# Substitutions in a minibinder against a peptidylprolyl isomerase

The target is a eukaryotic peptidylprolyl isomerase.

Target sequence: MGVDIVNIKDGDGVNFPKVGDTVRIHYTGTLKSDGKQFDSSVTRNRPFETQIGVGNVIRGWDEGVPKLSLGQKAKLIISSDFGYGARGAGGGSIPPNADLVFEVELLAINGKGVA

Starting binder sequence: MSEEERRREIERRIREIERFFEPFLGHNRRVGRKFVRRLREARTAEEMERAFRRFQREDPLMSMRKMEELERMFERAVALM

Predicted structure:
Amino acid sequence: MGVDIVNIKDGDGVNFPKVGDTVRIHYTGTLKSDGKQFDSSVTRNRPFETQIGVGNVIRGWDEGVPKLSLGQKAKLIISSDFGYGARGAGGGSIPPNADLVFEVELLAINGKGVA
Amino acid sequence: MSEEERRREIERRIREIERFFEPFLGHNRRVGRKFVRRLREARTAEEMERAFRRFQREDPLMSMRKMEELERMFERAVALM
């Protein structure tokens, strides 16, 4: 199914990440099946930075994050084939064939944050 | 292959892994640097395998394609230990 986006808080509606942009994001990832958290930048108290659209992160992020505008908070509901598939990840914390939910907040694009 | 040649080849393969992490930022770069450091400190294949398992637990966001690429590079390095 890919990635579905459920809006939580509107962004600016103008500034969207492009392929190759560096984004800064706070996220919390949970398993869709039972809501168990497998990772969070919030609990580390350090936003996550990555180039987007270039295959550095899971496909659900590469396709979902560019649909968010700067400052937007949303859930990314990611089917396993856009996540980690039959392999799983996290040394077992993400089991095979797990659908994932990421609550994400887009904090900056190429160092430009919310005003 | 002499012991000296083996050591040089292991370090070359670790440098390939180090270069693999250069495009990553923030958390993923930090986790990658720790992984590379542990590989350089390892004296046995078991120590390298332990470093890889630790890395896997710390980096759930890396894409499957990138993880597969890394696994191939890691297997090449550990094979010479």

Every structure and outcome described here is computed, and none comes from a binding measurement.

## The binder's loops and helix 4

Binder K66, in helix 4, only grazes target G55 and N56. What does K to L at position 66 do?

Prediction: The modelled interface is about as good as before, so the starting sequence remains the best design so far. Leucine rests against target N56. Elsewhere, binder E68 gains a salt bridge with target R87, and binder L25 leaves target T50, with no net benefit.

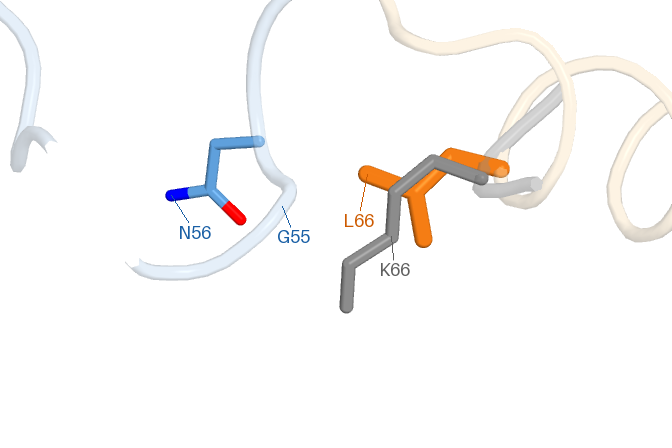
K to L at position 66, with the old side chain gray, the new one orange and target G55 and N56 blue. Dashes in these pictures mark polar contacts in a single prediction; only those that persist from model to model count as bonds in the text.

Binder F24, in a loop, lies against target N56. How does a mutant with F to L at position 24 fare?

Prediction: The modelled interface holds level, and the substitution is not kept. Leucine makes no lasting target contact, while binder E68 again pairs with target R87. Either the ring contributes little or that salt bridge offsets its loss.

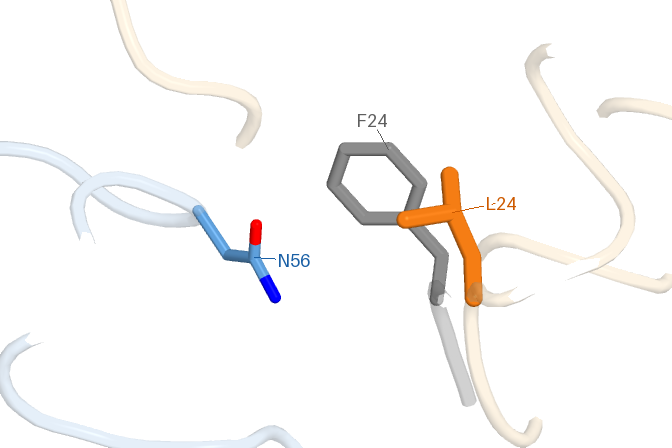
F to L at position 24, beside target N56.

Binder loop residue S63 hydrogen-bonds to the backbone of target G55, shares a backbone hydrogen bond with N56 and touches V57. What follows from S to L at position 63?

Prediction: The modelled interface deteriorates, and the binder cannot be placed reliably. Leucine lacks serine's hydroxyl and is probably too bulky for a position so close to the target's backbone.

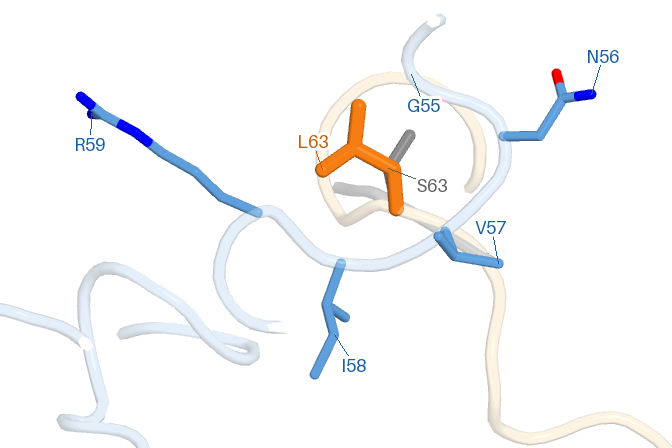
S to L at position 63, with target G55, N56, V57 and I58.

Binder E68, in helix 4, makes only glancing contact with target R87. What happens with E to R at position 68?

Prediction: Reversing the charge makes the modelled interface deteriorate. No dependable bound arrangement emerges, plausibly because the new arginine repels target R87.

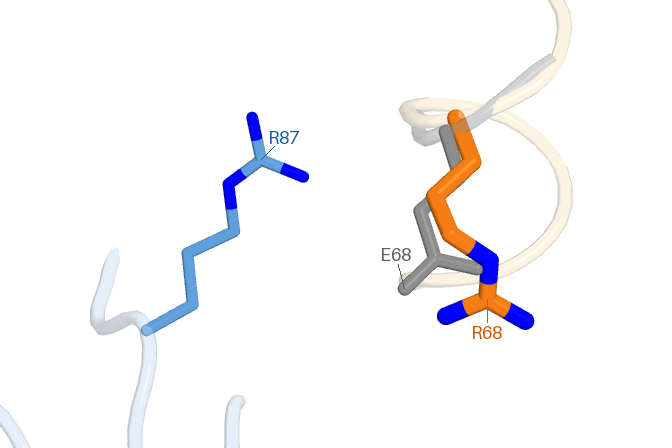
E to R at position 68, near target R87.

What about E to M at position 68, which replaces the same glutamate near target R87 with an uncharged side chain?

Prediction: Here too the modelled interface deteriorates, leaving the binder's placement uncertain. Repulsion cannot explain methionine's effect. Both mutants lose a negative charge, which suggests that attraction to target R87 matters even without close contact.

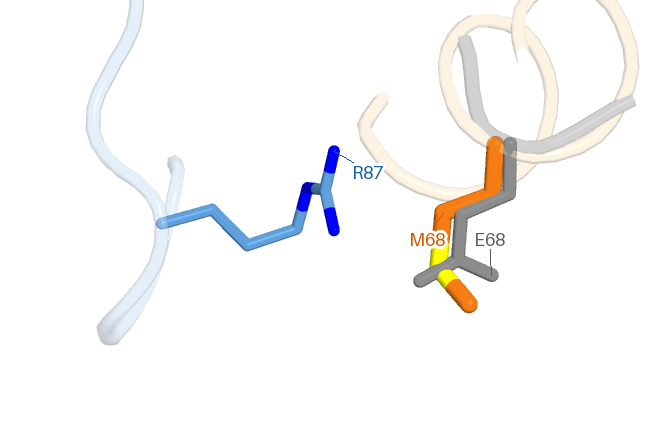
E to M at position 68, near target R87.

Binder M67, also in helix 4, has no persistent contact with the target. What is the effect of M to Q at position 67?

Prediction: The modelled interface neither improves nor deteriorates appreciably, and methionine stays. Glutamine reaches target Y84 while binder L25 loses target T50, so a new contact need not mean a better design.

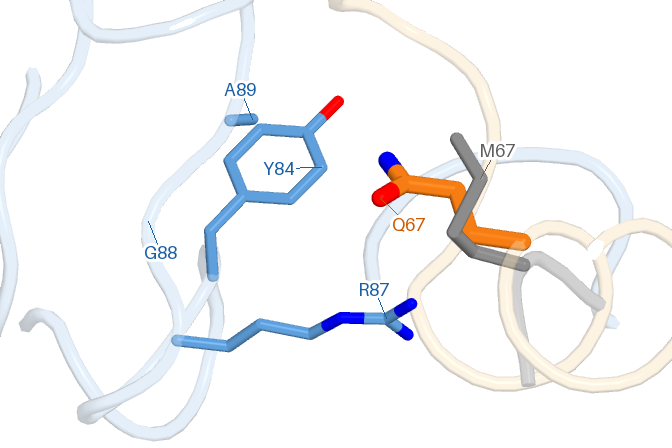
M to Q at position 67, with target Y84, R87, G88 and A89.

## The aromatic pocket and its rim

Binder loop residue L25 touches target T22, E49 and T50. Binder L61 sits in a pocket of target Y27, F48, W61 and F102, its backbone hydrogen-bonded to target I58 and Y84, and binder S63 lies along target G55 to V57. How do L to Y at position 25, L to F at position 61 and S to V at position 63 act together?

Prediction: The modelled interface deteriorates, with no trustworthy placement of the binder. The rings may crowd their sites, and valine, like leucine earlier, removes the hydroxyl at position 63. No single substitution can be blamed.

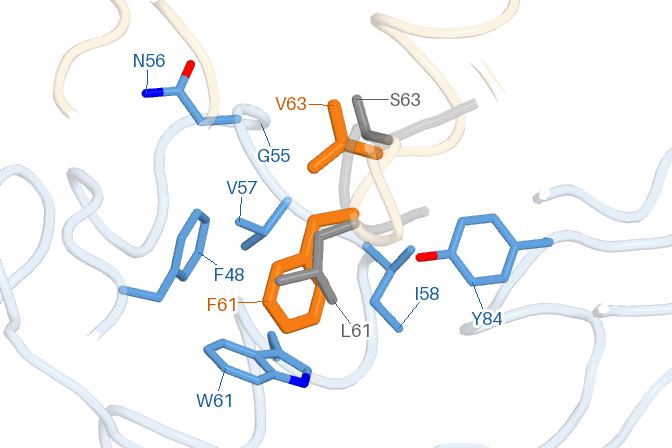
L to F at position 61 and S to V at position 63, with target F48, G55 to I58, W61 and Y84.

Binder R57, in helix 3, brushes target G90 and G91. What does R to G at position 57 bring?

Prediction: This mutant's modelled interface deteriorates, and its bound position is unclear. The faint contacts do not explain this, although glycine's flexibility may loosen the helix leading into the pocket-facing loop.

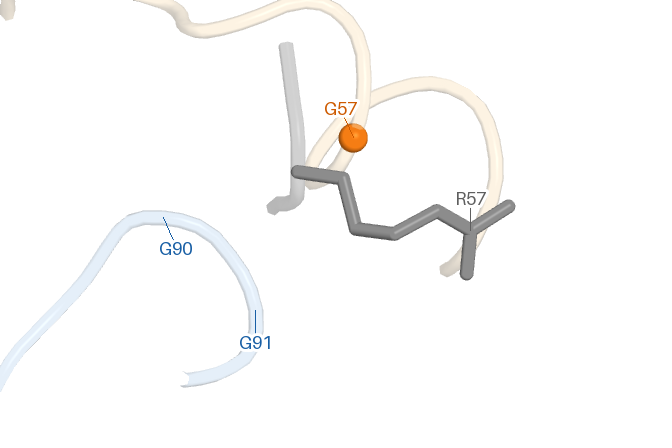
R to G at position 57, beside target G90 and G91.

Binder M64, in helix 4, leans on target Y84, while binder L25 meets target T22, E49 and T50 and binder L61 occupies the pocket. What comes of combining L to Y at position 25, L to Y at position 61 and M to N at position 64?

Prediction: The combination makes the modelled interface deteriorate and yields no reliable complex. A ring at position 61 may fit poorly, but both mutants with one also carry tyrosine at position 25, so the cause remains open.

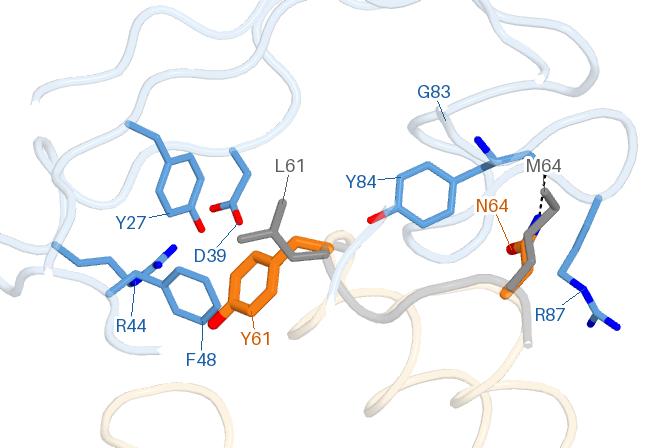
L to Y at position 61 and M to N at position 64, with target Y27, D39, F48 and Y84.

Taken alone, how does M to S at position 64 affect the design, given methionine's contact with target Y84?

Prediction: The modelled interface is much the same, and serine is not adopted. It only skims target G83, Y84 and R87, and binder L25 loses target T50. A long side chain seems unnecessary here.

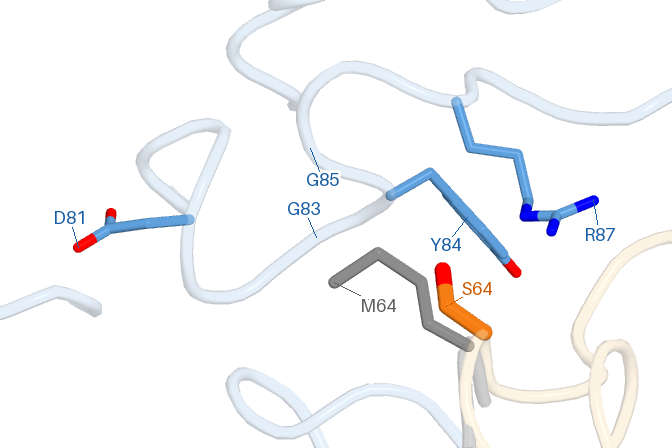
M to S at position 64, with target G83, Y84 and R87.

Binder L61 is surrounded by the rings of target Y27, F48, W61 and F102. What results from L to S at position 61?

Prediction: The modelled interface deteriorates, and the binder finds no well-defined position. Small, polar serine probably offers these rings too little nonpolar surface.

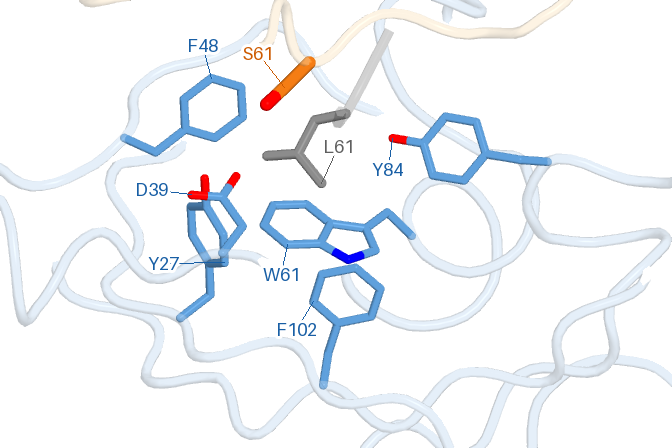
L to S at position 61, among target Y27, F48, W61 and F102.

## Beside the target's arginines

Binder R30, in helix 2, lies against target R46, bringing like charges together. How does R to M at position 30 turn out?

Prediction: There is little change in the modelled interface, so arginine remains. Methionine keeps the contact with target R46 without the repulsion, but binder F24 leaves target N56 and binder L25 leaves target T50. These effects may cancel.

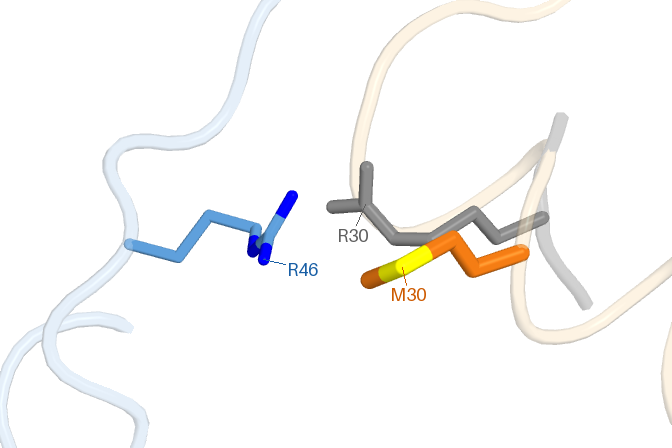
R to M at position 30, next to target R46.

Binder E71, in helix 4, forms a salt bridge with target R87. What does E to Q at position 71 do?

Prediction: The modelled interface holds steady, and the starting sequence is still the best design so far. Glutamine hydrogen-bonds to target R87 while binder E68 takes up a salt bridge with it, which may compensate for the lost charge.

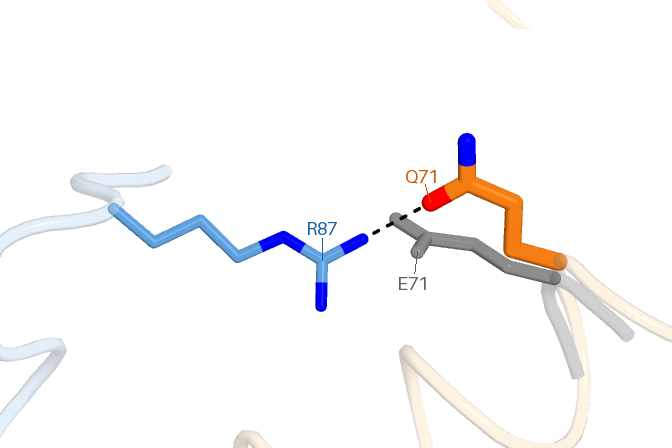
E to Q at position 71, next to target R87.

## The pocket and the surrounding binder helices

Binder loop residue P60 touches target D39, and its backbone hydrogen-bonds to target Y84. What happens with P to T at position 60?

Prediction: The modelled interface improves greatly, and this mutant becomes the best design so far. Threonine hydrogen-bonds to target Y27 and D39 and rests on F48, while binder L61 gains contact with target V57 and I58. The hydroxyl likely satisfies polar groups that proline's ring cannot, and removing the ring may help the loop settle.

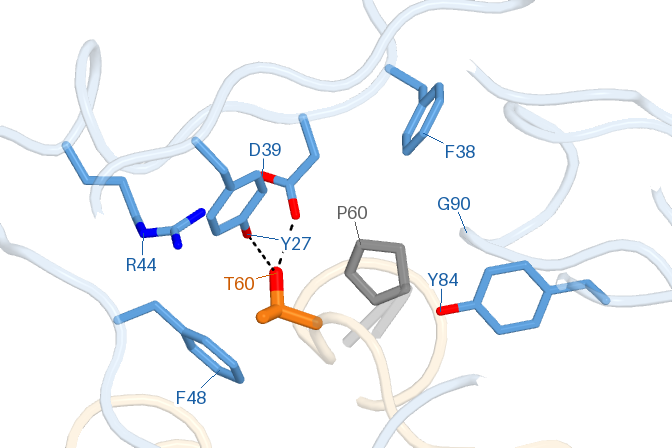
P to T at position 60, with target Y27, F38, D39, F48 and Y84.

With T60 in place, binder N28 in helix 2 scarcely reaches target F48. What is the effect of N to F at position 28?

Prediction: The modelled interface improves, and the substitution is carried forward. Phenylalanine lies against target F48 and V57, probably covering this hydrophobic patch better than asparagine can. Binder H27 also meets target F48, while binder L61 loses target V57. Binder T60 trades its hydrogen bond to target Y27 and its F48 contact for packing against target F38 and D39.

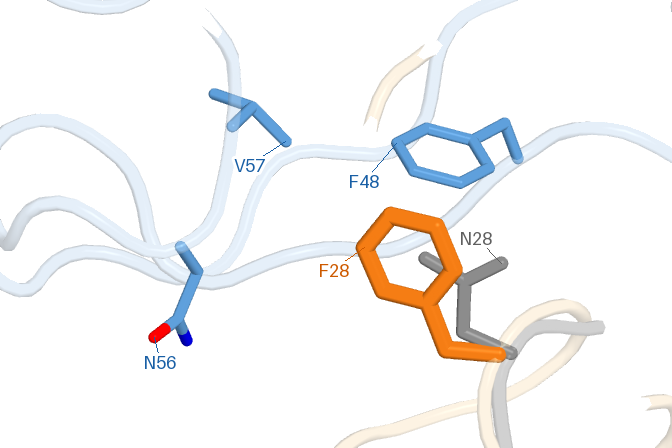
N to F at position 28, with target F48, N56 and V57.

Binder R76, in helix 4, makes no sustained target contact. How does R to A at position 76 affect the design carrying T60 and F28?

Prediction: The modelled interface is essentially unchanged, and alanine is not retained. It makes no steady contact either, presumably because this position is too far from the target.

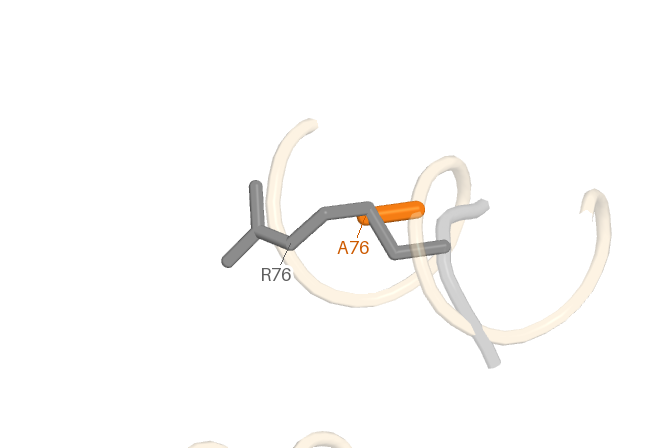
R to A at position 76, with no target residue near enough to show.

Binder P23, in helix 1, has no stable target contact. Binder L61 still touches target Y27, F48, W61 and F102, and binder M64 touches target Y84. What follows from P to G at position 23, L to T at position 61 and M to P at position 64?

Prediction: Together they improve the modelled interface, and all are kept. Glycine grazes target Q51, and proline preserves the contact with target Y84. Threonine loses target F102 but retains the other rings and the backbone hydrogen bonds to target I58 and Y84. Its methyl group may supply packing that serine lacks, though serine is tried in a different background.

Binder L25 shifts from target E49 and T50 to Q51, binder H27 gains a backbone hydrogen bond with target E49, and binder F28 reaches target N56. This rearrangement may underlie the gain, which cannot be assigned to any one substitution.

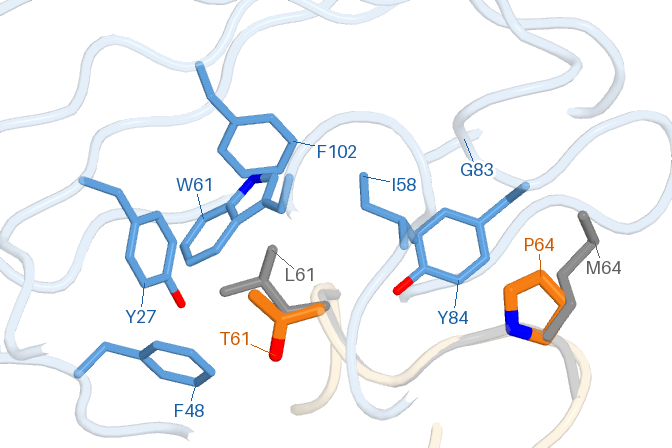
L to T at position 61 and M to P at position 64, with target Y27, F48, I58, W61, Y84 and F102.

## The whole interface

The best design overall carries G23, F28, T60, T61 and P64, and its confidently modelled interface is greatly improved over the start.

Final binder sequence: MSEEERRREIERRIREIERFFEGFLGHFRRVGRKFVRRLREARTAEEMERAFRRFQREDTTMSPRKMEELERMFERAVALM

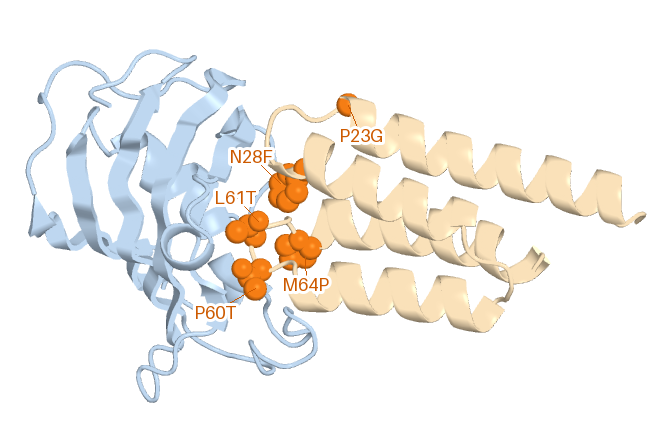
The final complex, with the target pale blue, the binder pale orange and side chains that differ from the start as orange spheres.

The predictions favor a binder whose loop at positions 60 to 63 sits in the aromatic pocket, with backbone hydrogen bonds to target N56, I58 and Y84. At position 60 they prefer threonine, whose hydroxyl can pair with target D39. Position 61 appears to need some nonpolar surface, from leucine or, alongside G23 and P64, threonine. At position 63 they favor a small serine that bonds to the backbone of target G55.

Around that loop, they favor an aromatic side chain at binder position 28 against target F48 and V57, and a negative charge at position 68 near target R87. Binder positions 24, 30, 64, 66, 67, 71 and 76 tolerate the single substitutions tried. The predictions argue against serine at 61, leucine at 63, glycine at 57 and loss of the acid at 68. Aromatic rings at 25 and 61 and valine at 63 also look unfavorable, though that evidence comes only from combined substitutions.